The target is a C2H2-type domain-containing protein from Actinomycetes, possibly a single domain of a larger chain. The site is mostly helical, with a short loop and some strand residues, and it mixes aromatic side chains with acidic ones. The binder is a nanobody.

Target sequence: MMISSEVLASAAADPTSLAWDFIWQESCHQGTCDPASAVLLPWLAQTCAAFAREDREKAVVLAGFIALGADDAGRAAYADEITTLRALAVDRLPSASSDSMFVYLQQAILGFDGDEIWGKELDHLNDGEIDVQCPECDEEWLLDLESEDSRIESGLSSGLARRLHAEAVQAGRGSVAARLTRLFGRFSCPDCGTRFNLADHLAGISYQ

Starting nanobody: EVQLVESGGGLVQAGGSLRLSCVASGISIRRDVLAWYRQPPGNERDWVATIWRQFTFYADSVKGRFTVSRDNAKNTLYLQMNSLEPEDTATYYCWDDYRRIWGQGTLVTVSS

Here is the predicted structure of the unmutated complex.
């Protein structure tokens, strides 16, 4: 990780600085943030806490991806900073600037919690679509989360799903709440008839 | 069979605009980290812009003039280049950072 102290100082002084574009570009590669990026967490915790609440969102979201990408040693080393950043995300969540940012903040909280799936996959809600793979016949399906699909039985298939949905309802995010009931619903495979929970069978995701 | 193909390059006068396309085949780029790079004649490849999820990032030299975007239905990455200057002359490449795949490049020449 090669981010100079001058770049960090510029970013800390101005939440709209071009330095943030460079920091994002250097922190996360290949669809994930490198474990080495975890060294940024102390600086992010300090910087986000110093910003006004409305200026924190993008930086806190970056921190969520970085925390998720950290290995066990990094998460242990920076546990206090992760706790601070998580609290900033929780504080901002009810007043998020948009439905999209609300979802990214929910996701960041899960990233701080180390949820290896939902810390980076919840933003499918913002795409309005999701790829799933049938567990029986392996066919992949691209499903629309924005409209009712007769093959999707809306539901909240886990305690996490119920929590996320309640957060969306309490914040007045009705569209997010509706998409959550589809993402965490059940689907019938058109090819083989197998019914399964969509959230447990995202295409390209390794479930442990 | 897996490839990224750029198009839309050409000769343009300073102050003009071009839109570059990068069409992916054999893969879906829907959620990949995608970027544009450019290589000026006789120089190394320089980062231009990145799109990741709903976030976009730009090199200082192009911010405010260039816009990166993605159309998932067409499996295509775009670069809208406005207010072009002779210093923007380069071969432009698209890059899938997740899969580590380069396109073949498209030449942009900006005349003064």

All structures and outcomes here come from computer prediction, not from measurement. Residues are numbered sequentially along each chain, not by an antibody scheme. Each step mutates the current lead, the best nanobody so far.

## Step 1: Arg31 and Tyr58

If you try Arg31→Ser/Tyr58→Gly in the binder, what do you anticipate for binding? A large predicted decline.

The variant has no reliable pose. In the starting design, Arg31 in CDR1 forms salt bridges with the target's Glu121, Asp123 and Asp127, which short, neutral serine cannot do. Tyr58 in CDR2 hydrogen-bonds to the target's Asp21 through its backbone, which glycine may loosen. Either loss could matter.

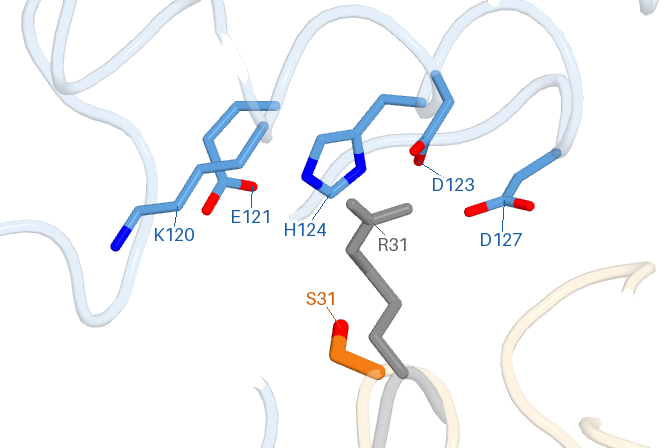
Arg31→Ser, laid onto the earlier pose near the target's Glu121, Asp123 and Asp127, with the old side chain gray, the new one orange and target residues blue. Here and below, any dashes link polar atoms that lie close in one sampled model; some don't hold up in repeat predictions, and the text doesn't count them.

## Step 2: Arg30 and Trp52

Is predicted binding gained or reduced with Arg30→Tyr/Trp52→Lys? Greatly reduced.

The model cannot place this variant with confidence. Tyrosine lacks the charge that pairs Arg30 with the target's Glu129 and Asp131. Trp52 in CDR2 rests against the target's Trp24, Cys28, Gly31 and Phe65, a largely nonpolar patch that probably suits lysine poorly.

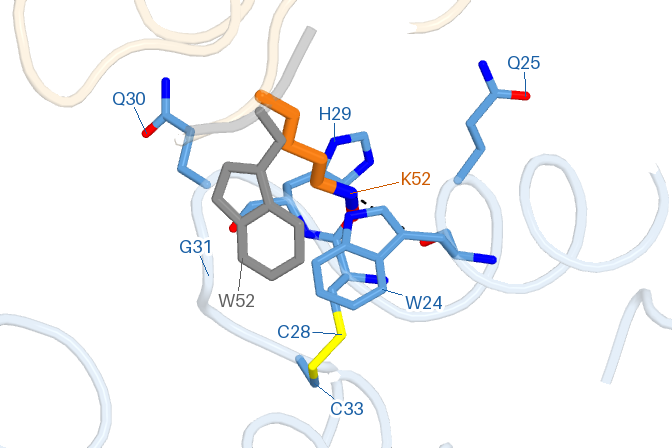
Trp52→Lys beside the target's Trp24, Cys28 and Gly31.

## Step 3: Arg53 and Gln54

Can the Arg53→Tyr/Gln54→Asp variant out-bind the current lead? No, it is predicted to fall short.

Tyr53 packs against the target's Trp24, Phe65 and Tyr104, but gives up arginine's salt bridge to Asp123 and hydrogen bond to the Lys120 backbone. Asp54 keeps glutamine's bond to the target's Ser100 but not those to Tyr104 and Asn126. The pose shifts, and the binder's Arg30 leaves Glu129 and Asp131 for Asp123. The added aromatic packing apparently does not repay these losses.

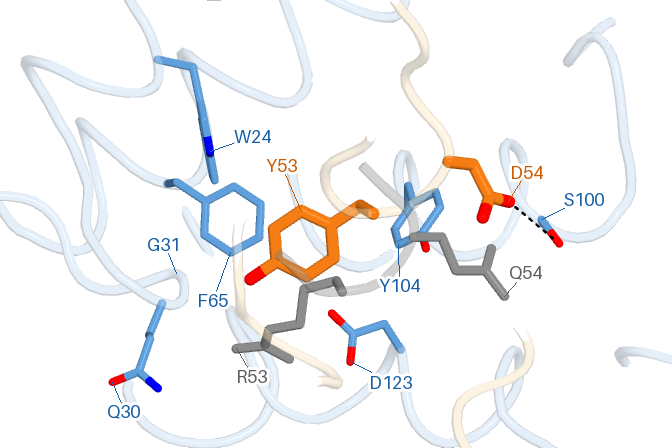
Arg53→Tyr/Gln54→Asp among the target's Trp24, Phe65, Ser100, Tyr104 and Asp123.

## Step 4: Phe55 and Tyr98

What would you expect from Phe55→Ile/Tyr98→Ser? A steep drop in predicted binding.

No dependable pose emerges. Phe55 in CDR2 nestles among the target's Trp24, Lys58, Val61 and Tyr104, and branched isoleucine may not cover that surface as a flat ring does. Serine also removes the CDR3 ring that lies against the target's Gln30, so the cause is uncertain.

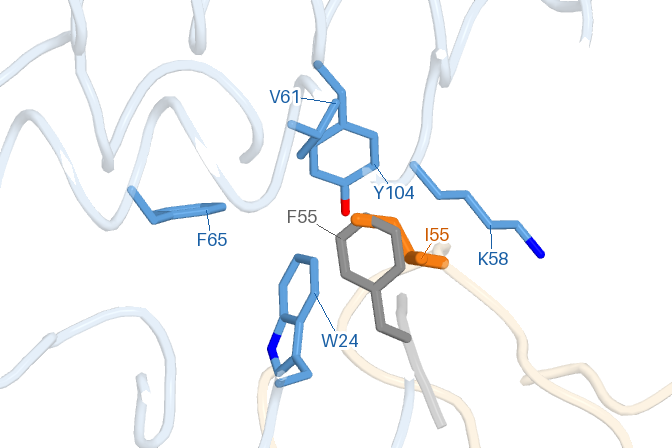
Phe55→Ile amid the target's Trp24, Lys58, Val61 and Tyr104.

## Step 5: Trp52 and Gln54

Does Trp52→Tyr/Gln54→Asp raise or lower predicted binding? It lowers it sharply.

Again the pose is uncertain. Tyrosine keeps a ring at position 52, but may push a hydroxyl into the nonpolar patch by the target's Trp24 and Phe65. Aspartate meanwhile shortens the side chain at 54 and adds a charge.

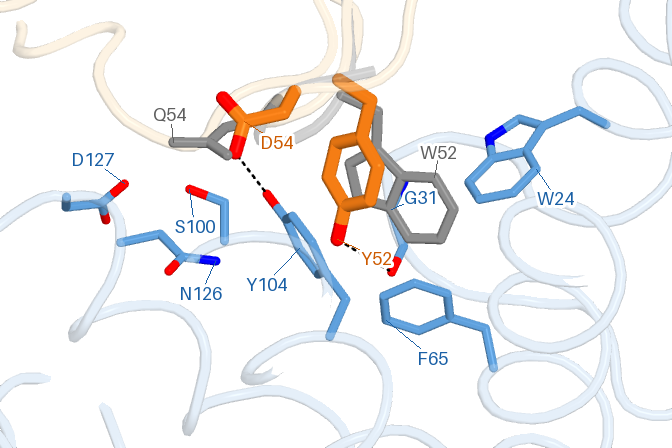
Trp52→Tyr/Gln54→Asp near the target's Trp24, Phe65, Ser100 and Tyr104.

## Step 6: Trp52 and Gln54 again

Can Trp52→Phe/Gln54→Asp beat the current lead? Yes, it is predicted to bind better, and both mutations carry forward.

Phe52 still packs against the target's Trp24 and Phe65, though it loses Cys28 and Gly31. Asp54 lets go of the target's Asn126, keeps Ser100 and adds a hydrogen bond to Tyr104.

This variant differs from the previous one only by tyrosine's hydroxyl, which suggests that the patch has no room or partner for that group. Which mutation supplies the gain over the start remains open.

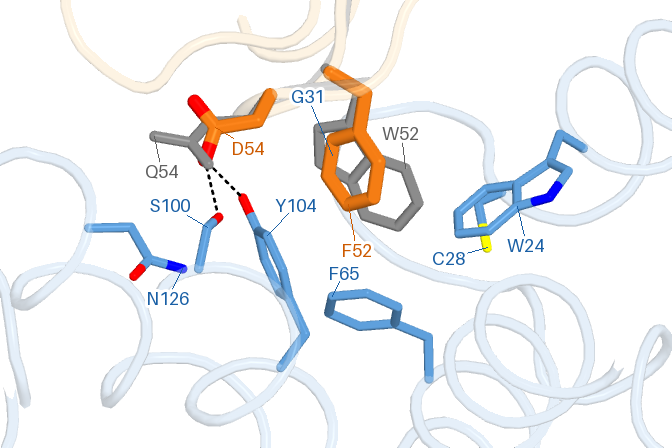
Trp52→Phe/Gln54→Asp with the target's Trp24, Phe65, Ser100, Tyr104 and Asn126.

## Step 7: Val33 and Tyr98

How do you think Val33→Thr/Tyr98→Asp will affect binding? The prediction is an improvement, and this pair joins the current lead.

Thr33 in CDR1, like valine, only grazes the target's Gly31. Asp98 packs against the target's Gln30, which tyrosine merely brushes in the previous lead. Nearby, the binder's Phe52 picks up Cys28, and Arg53 gains a hydrogen bond to the target's Gly31 backbone. The smaller residue at 98 may let the nanobody settle closer to this loop, though neither mutation is tested alone.

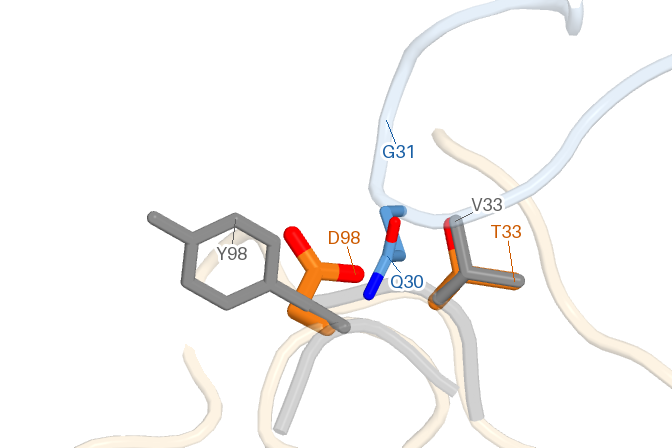
Val33→Thr/Tyr98→Asp beside the target's Gln30 and Gly31.

## Step 8: Arg31 and Phe57

Is binding gained or reduced with Arg31→Ser/Phe57→Tyr? Heavily reduced, the model predicts.

It finds no convincing pose. Phe57 in CDR2 lies against the target's Asp21 and Trp24, where a hydroxyl might interfere. But Ser31 is shared with step 1, making the loss of arginine's salt bridges the likelier explanation.

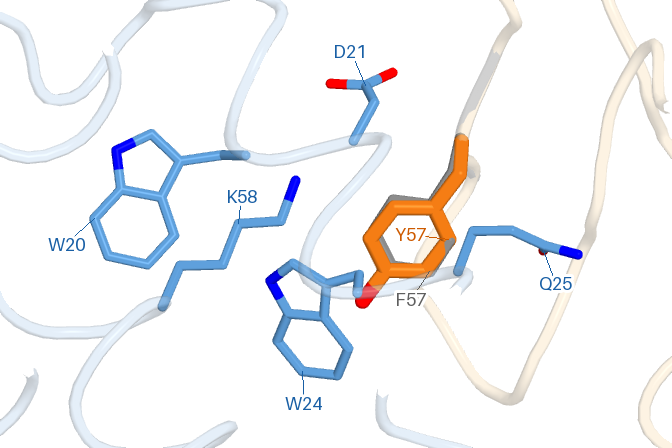
Phe57→Tyr, laid onto the earlier pose near the target's Asp21 and Trp24.

## Step 9: Thr33 and Phe52

Can Thr33→Ala/Phe52→Asp outdo the current lead? No, its predicted binding is far weaker.

The complex cannot be modelled reliably. Thr33 has little contact to lose, so suspicion falls on Asp52, which swaps the ring against the target's Trp24 and Phe65 for a charge that is costly to bury.

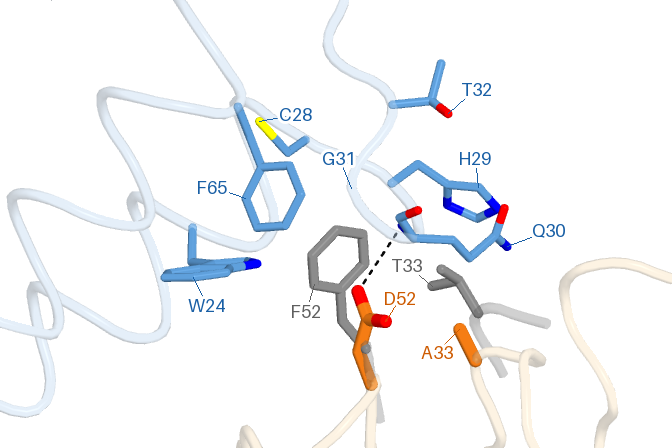
Thr33→Ala/Phe52→Asp near the target's Trp24, Cys28, Gly31 and Phe65.

## Step 10: Phe57 and Asp98

What do you anticipate from Phe57→Trp/Asp98→Tyr? A large decline in computed binding.

Both new residues keep their target partners: Asp21 and Trp24 for Trp57, and Gln30 for Tyr98. The losses lie elsewhere, as the binder's framework Trp47 parts from the target's Gln25 and Phe52 loses Cys28. The bulkier side chains may prop the interface apart.

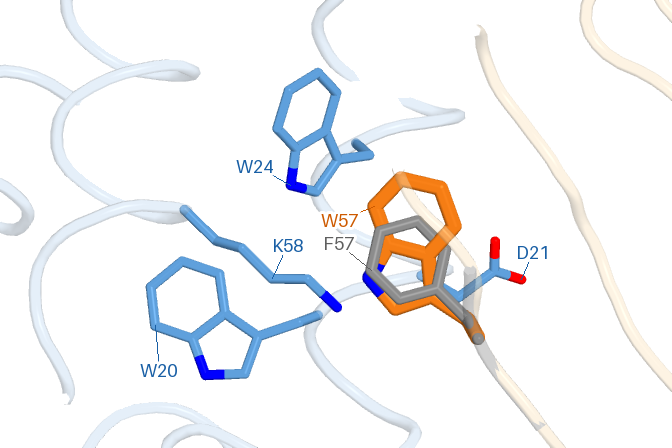
Phe57→Trp by the target's Asp21 and Trp24, with the old binder laid onto the new pose.

## Step 11: Asp54 and Asp97

Does predicted binding rise or fall with Asp54→Phe/Asp97→Ser? It falls a long way.

No trustworthy pose remains. Phenylalanine removes a like charge near the target's Asp127, but its bulky side chain cannot hydrogen-bond to Tyr104. Serine may also weaken the hold of Asp97, in CDR3, on the target's His29 and Gln30 backbone.

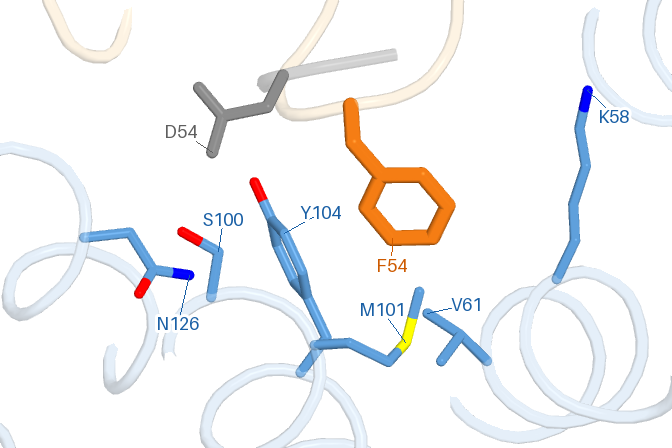
Asp54→Phe near the target's Ser100, Tyr104 and Asn126.

## Step 12: Arg30 and Arg100

Can Arg30→Leu/Arg100→His out-bind the current lead? No, it is predicted to fall far short.

Leu30 packs against the target's Asp127 and Glu129, but the salt bridges to Glu129 and Asp131 are gone, as is the contact with Leu142. His100 hydrogen-bonds to the target's Gln30, which arginine hardly reaches. That new bond seems a poor trade for the lost charge pairing.

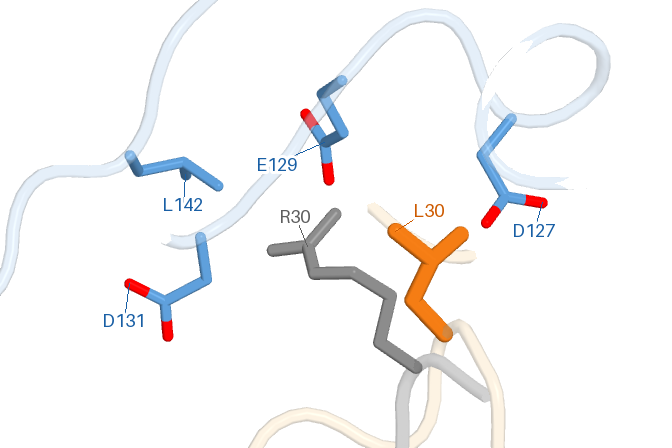
Arg30→Leu beside the target's Asp127, Glu129, Asp131 and Leu142.

## Step 13: Arg31 and Asp54

If you try Arg31→Ala/Asp54→Met, what would you expect? Much poorer predicted binding.

The nanobody's placement becomes uncertain. Alanine can neither pair with the target's acidic cluster nor hydrogen-bond to His124 as Arg31 does. Methionine is a poor stand-in for aspartate's bonding to the target's Tyr104, and either change could be responsible.

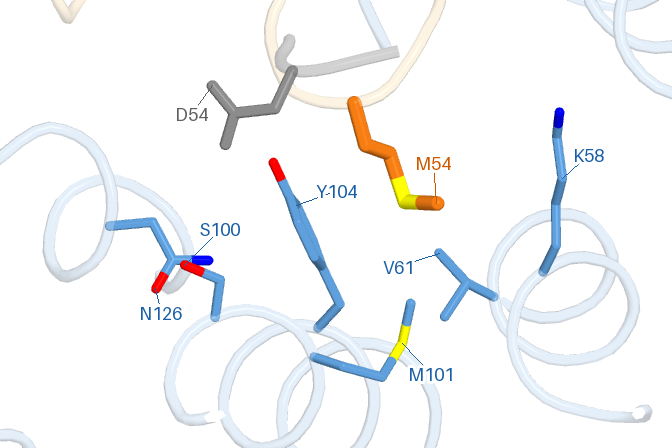
Asp54→Met near the target's Ser100, Met101 and Tyr104.

## Step 14: Thr33 and Arg53

Is predicted binding gained or reduced with Thr33→Ser/Arg53→Lys? Neither; it is about the same, so the current lead stays.

Lys53 preserves the salt bridge to the target's Asp123, the bond to the Lys120 backbone and the packing against Tyr104. It loses the hydrogen bond to the target's Gly31 backbone, but Ser33 now makes one. A long, positive side chain seems to matter more at 53 than arginine itself.

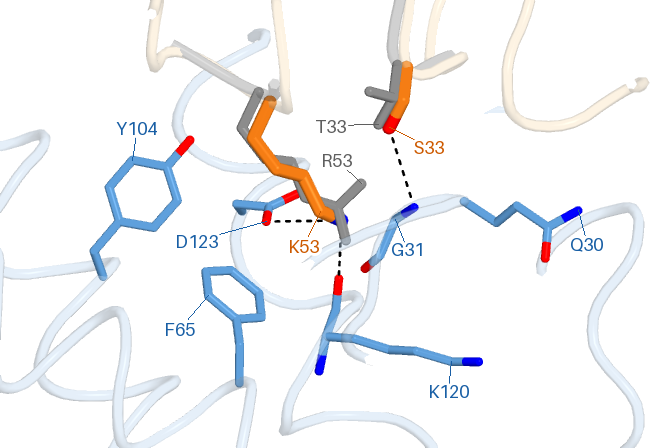
Thr33→Ser/Arg53→Lys among the target's Gly31, Tyr104, Lys120 and Asp123.

## Step 15: Arg31 and Phe55

Can Arg31→Asn/Phe55→Leu overtake the current lead? No, it trails badly in the prediction.

The model settles on no clear pose. Asparagine is polar but lacks arginine's reach and charge, while leucine offers no ring to the target's Trp24 and Tyr104. Both echo earlier setbacks, and their effects cannot be separated.

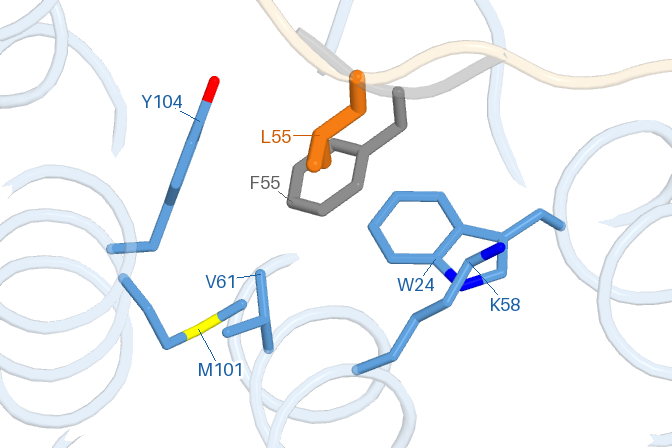
Phe55→Leu amid the target's Trp24, Lys58, Val61 and Tyr104.

## What this target wants

The best design comes from step 7 and carries Val33→Thr/Trp52→Phe/Gln54→Asp/Tyr98→Asp. Its modelled interface is confident, and it is predicted to bind far better than the start.

Final nanobody: EVQLVESGGGLVQAGGSLRLSCVASGISIRRDTLAWYRQPPGNERDWVATIFRDFTFYADSVKGRFTVSRDNAKNTLYLQMNSLEPEDTATYYCWDDDRRIWGQGTLVTVSS

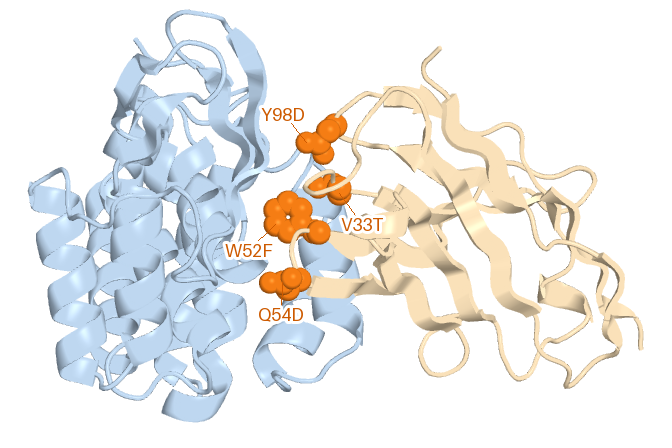
The final complex, with the target pale blue, the binder pale orange and the side chains that differ from the start as orange spheres.

Because mutations come in pairs, most lessons about single positions are inferences. The predictions favor long, positive side chains facing the target's acidic residues: Arg30 for Glu129 and Asp131, Arg31 for Glu121, Asp123 and Asp127, and arginine or lysine at 53 for Asp123.

Around the target's Trp24, they favor phenylalanine at binder positions 52, 55 and 57. They also favor compact polar residues nearby: Asp54 against the target's Tyr104, and Thr33 or Ser33, Asp97 and Asp98 along its His29–Gly31 loop. The framework's Trp47 and Lys63 extend the interface to the target's Gln25 and Asp21.

The changes to avoid, on these predictions, are neutral residues at 30, 31 or 53, a hydroxyl or charge at 52, a nonpolar side chain at 54, loss of the ring at 55, and probably extra bulk at 57 or 98.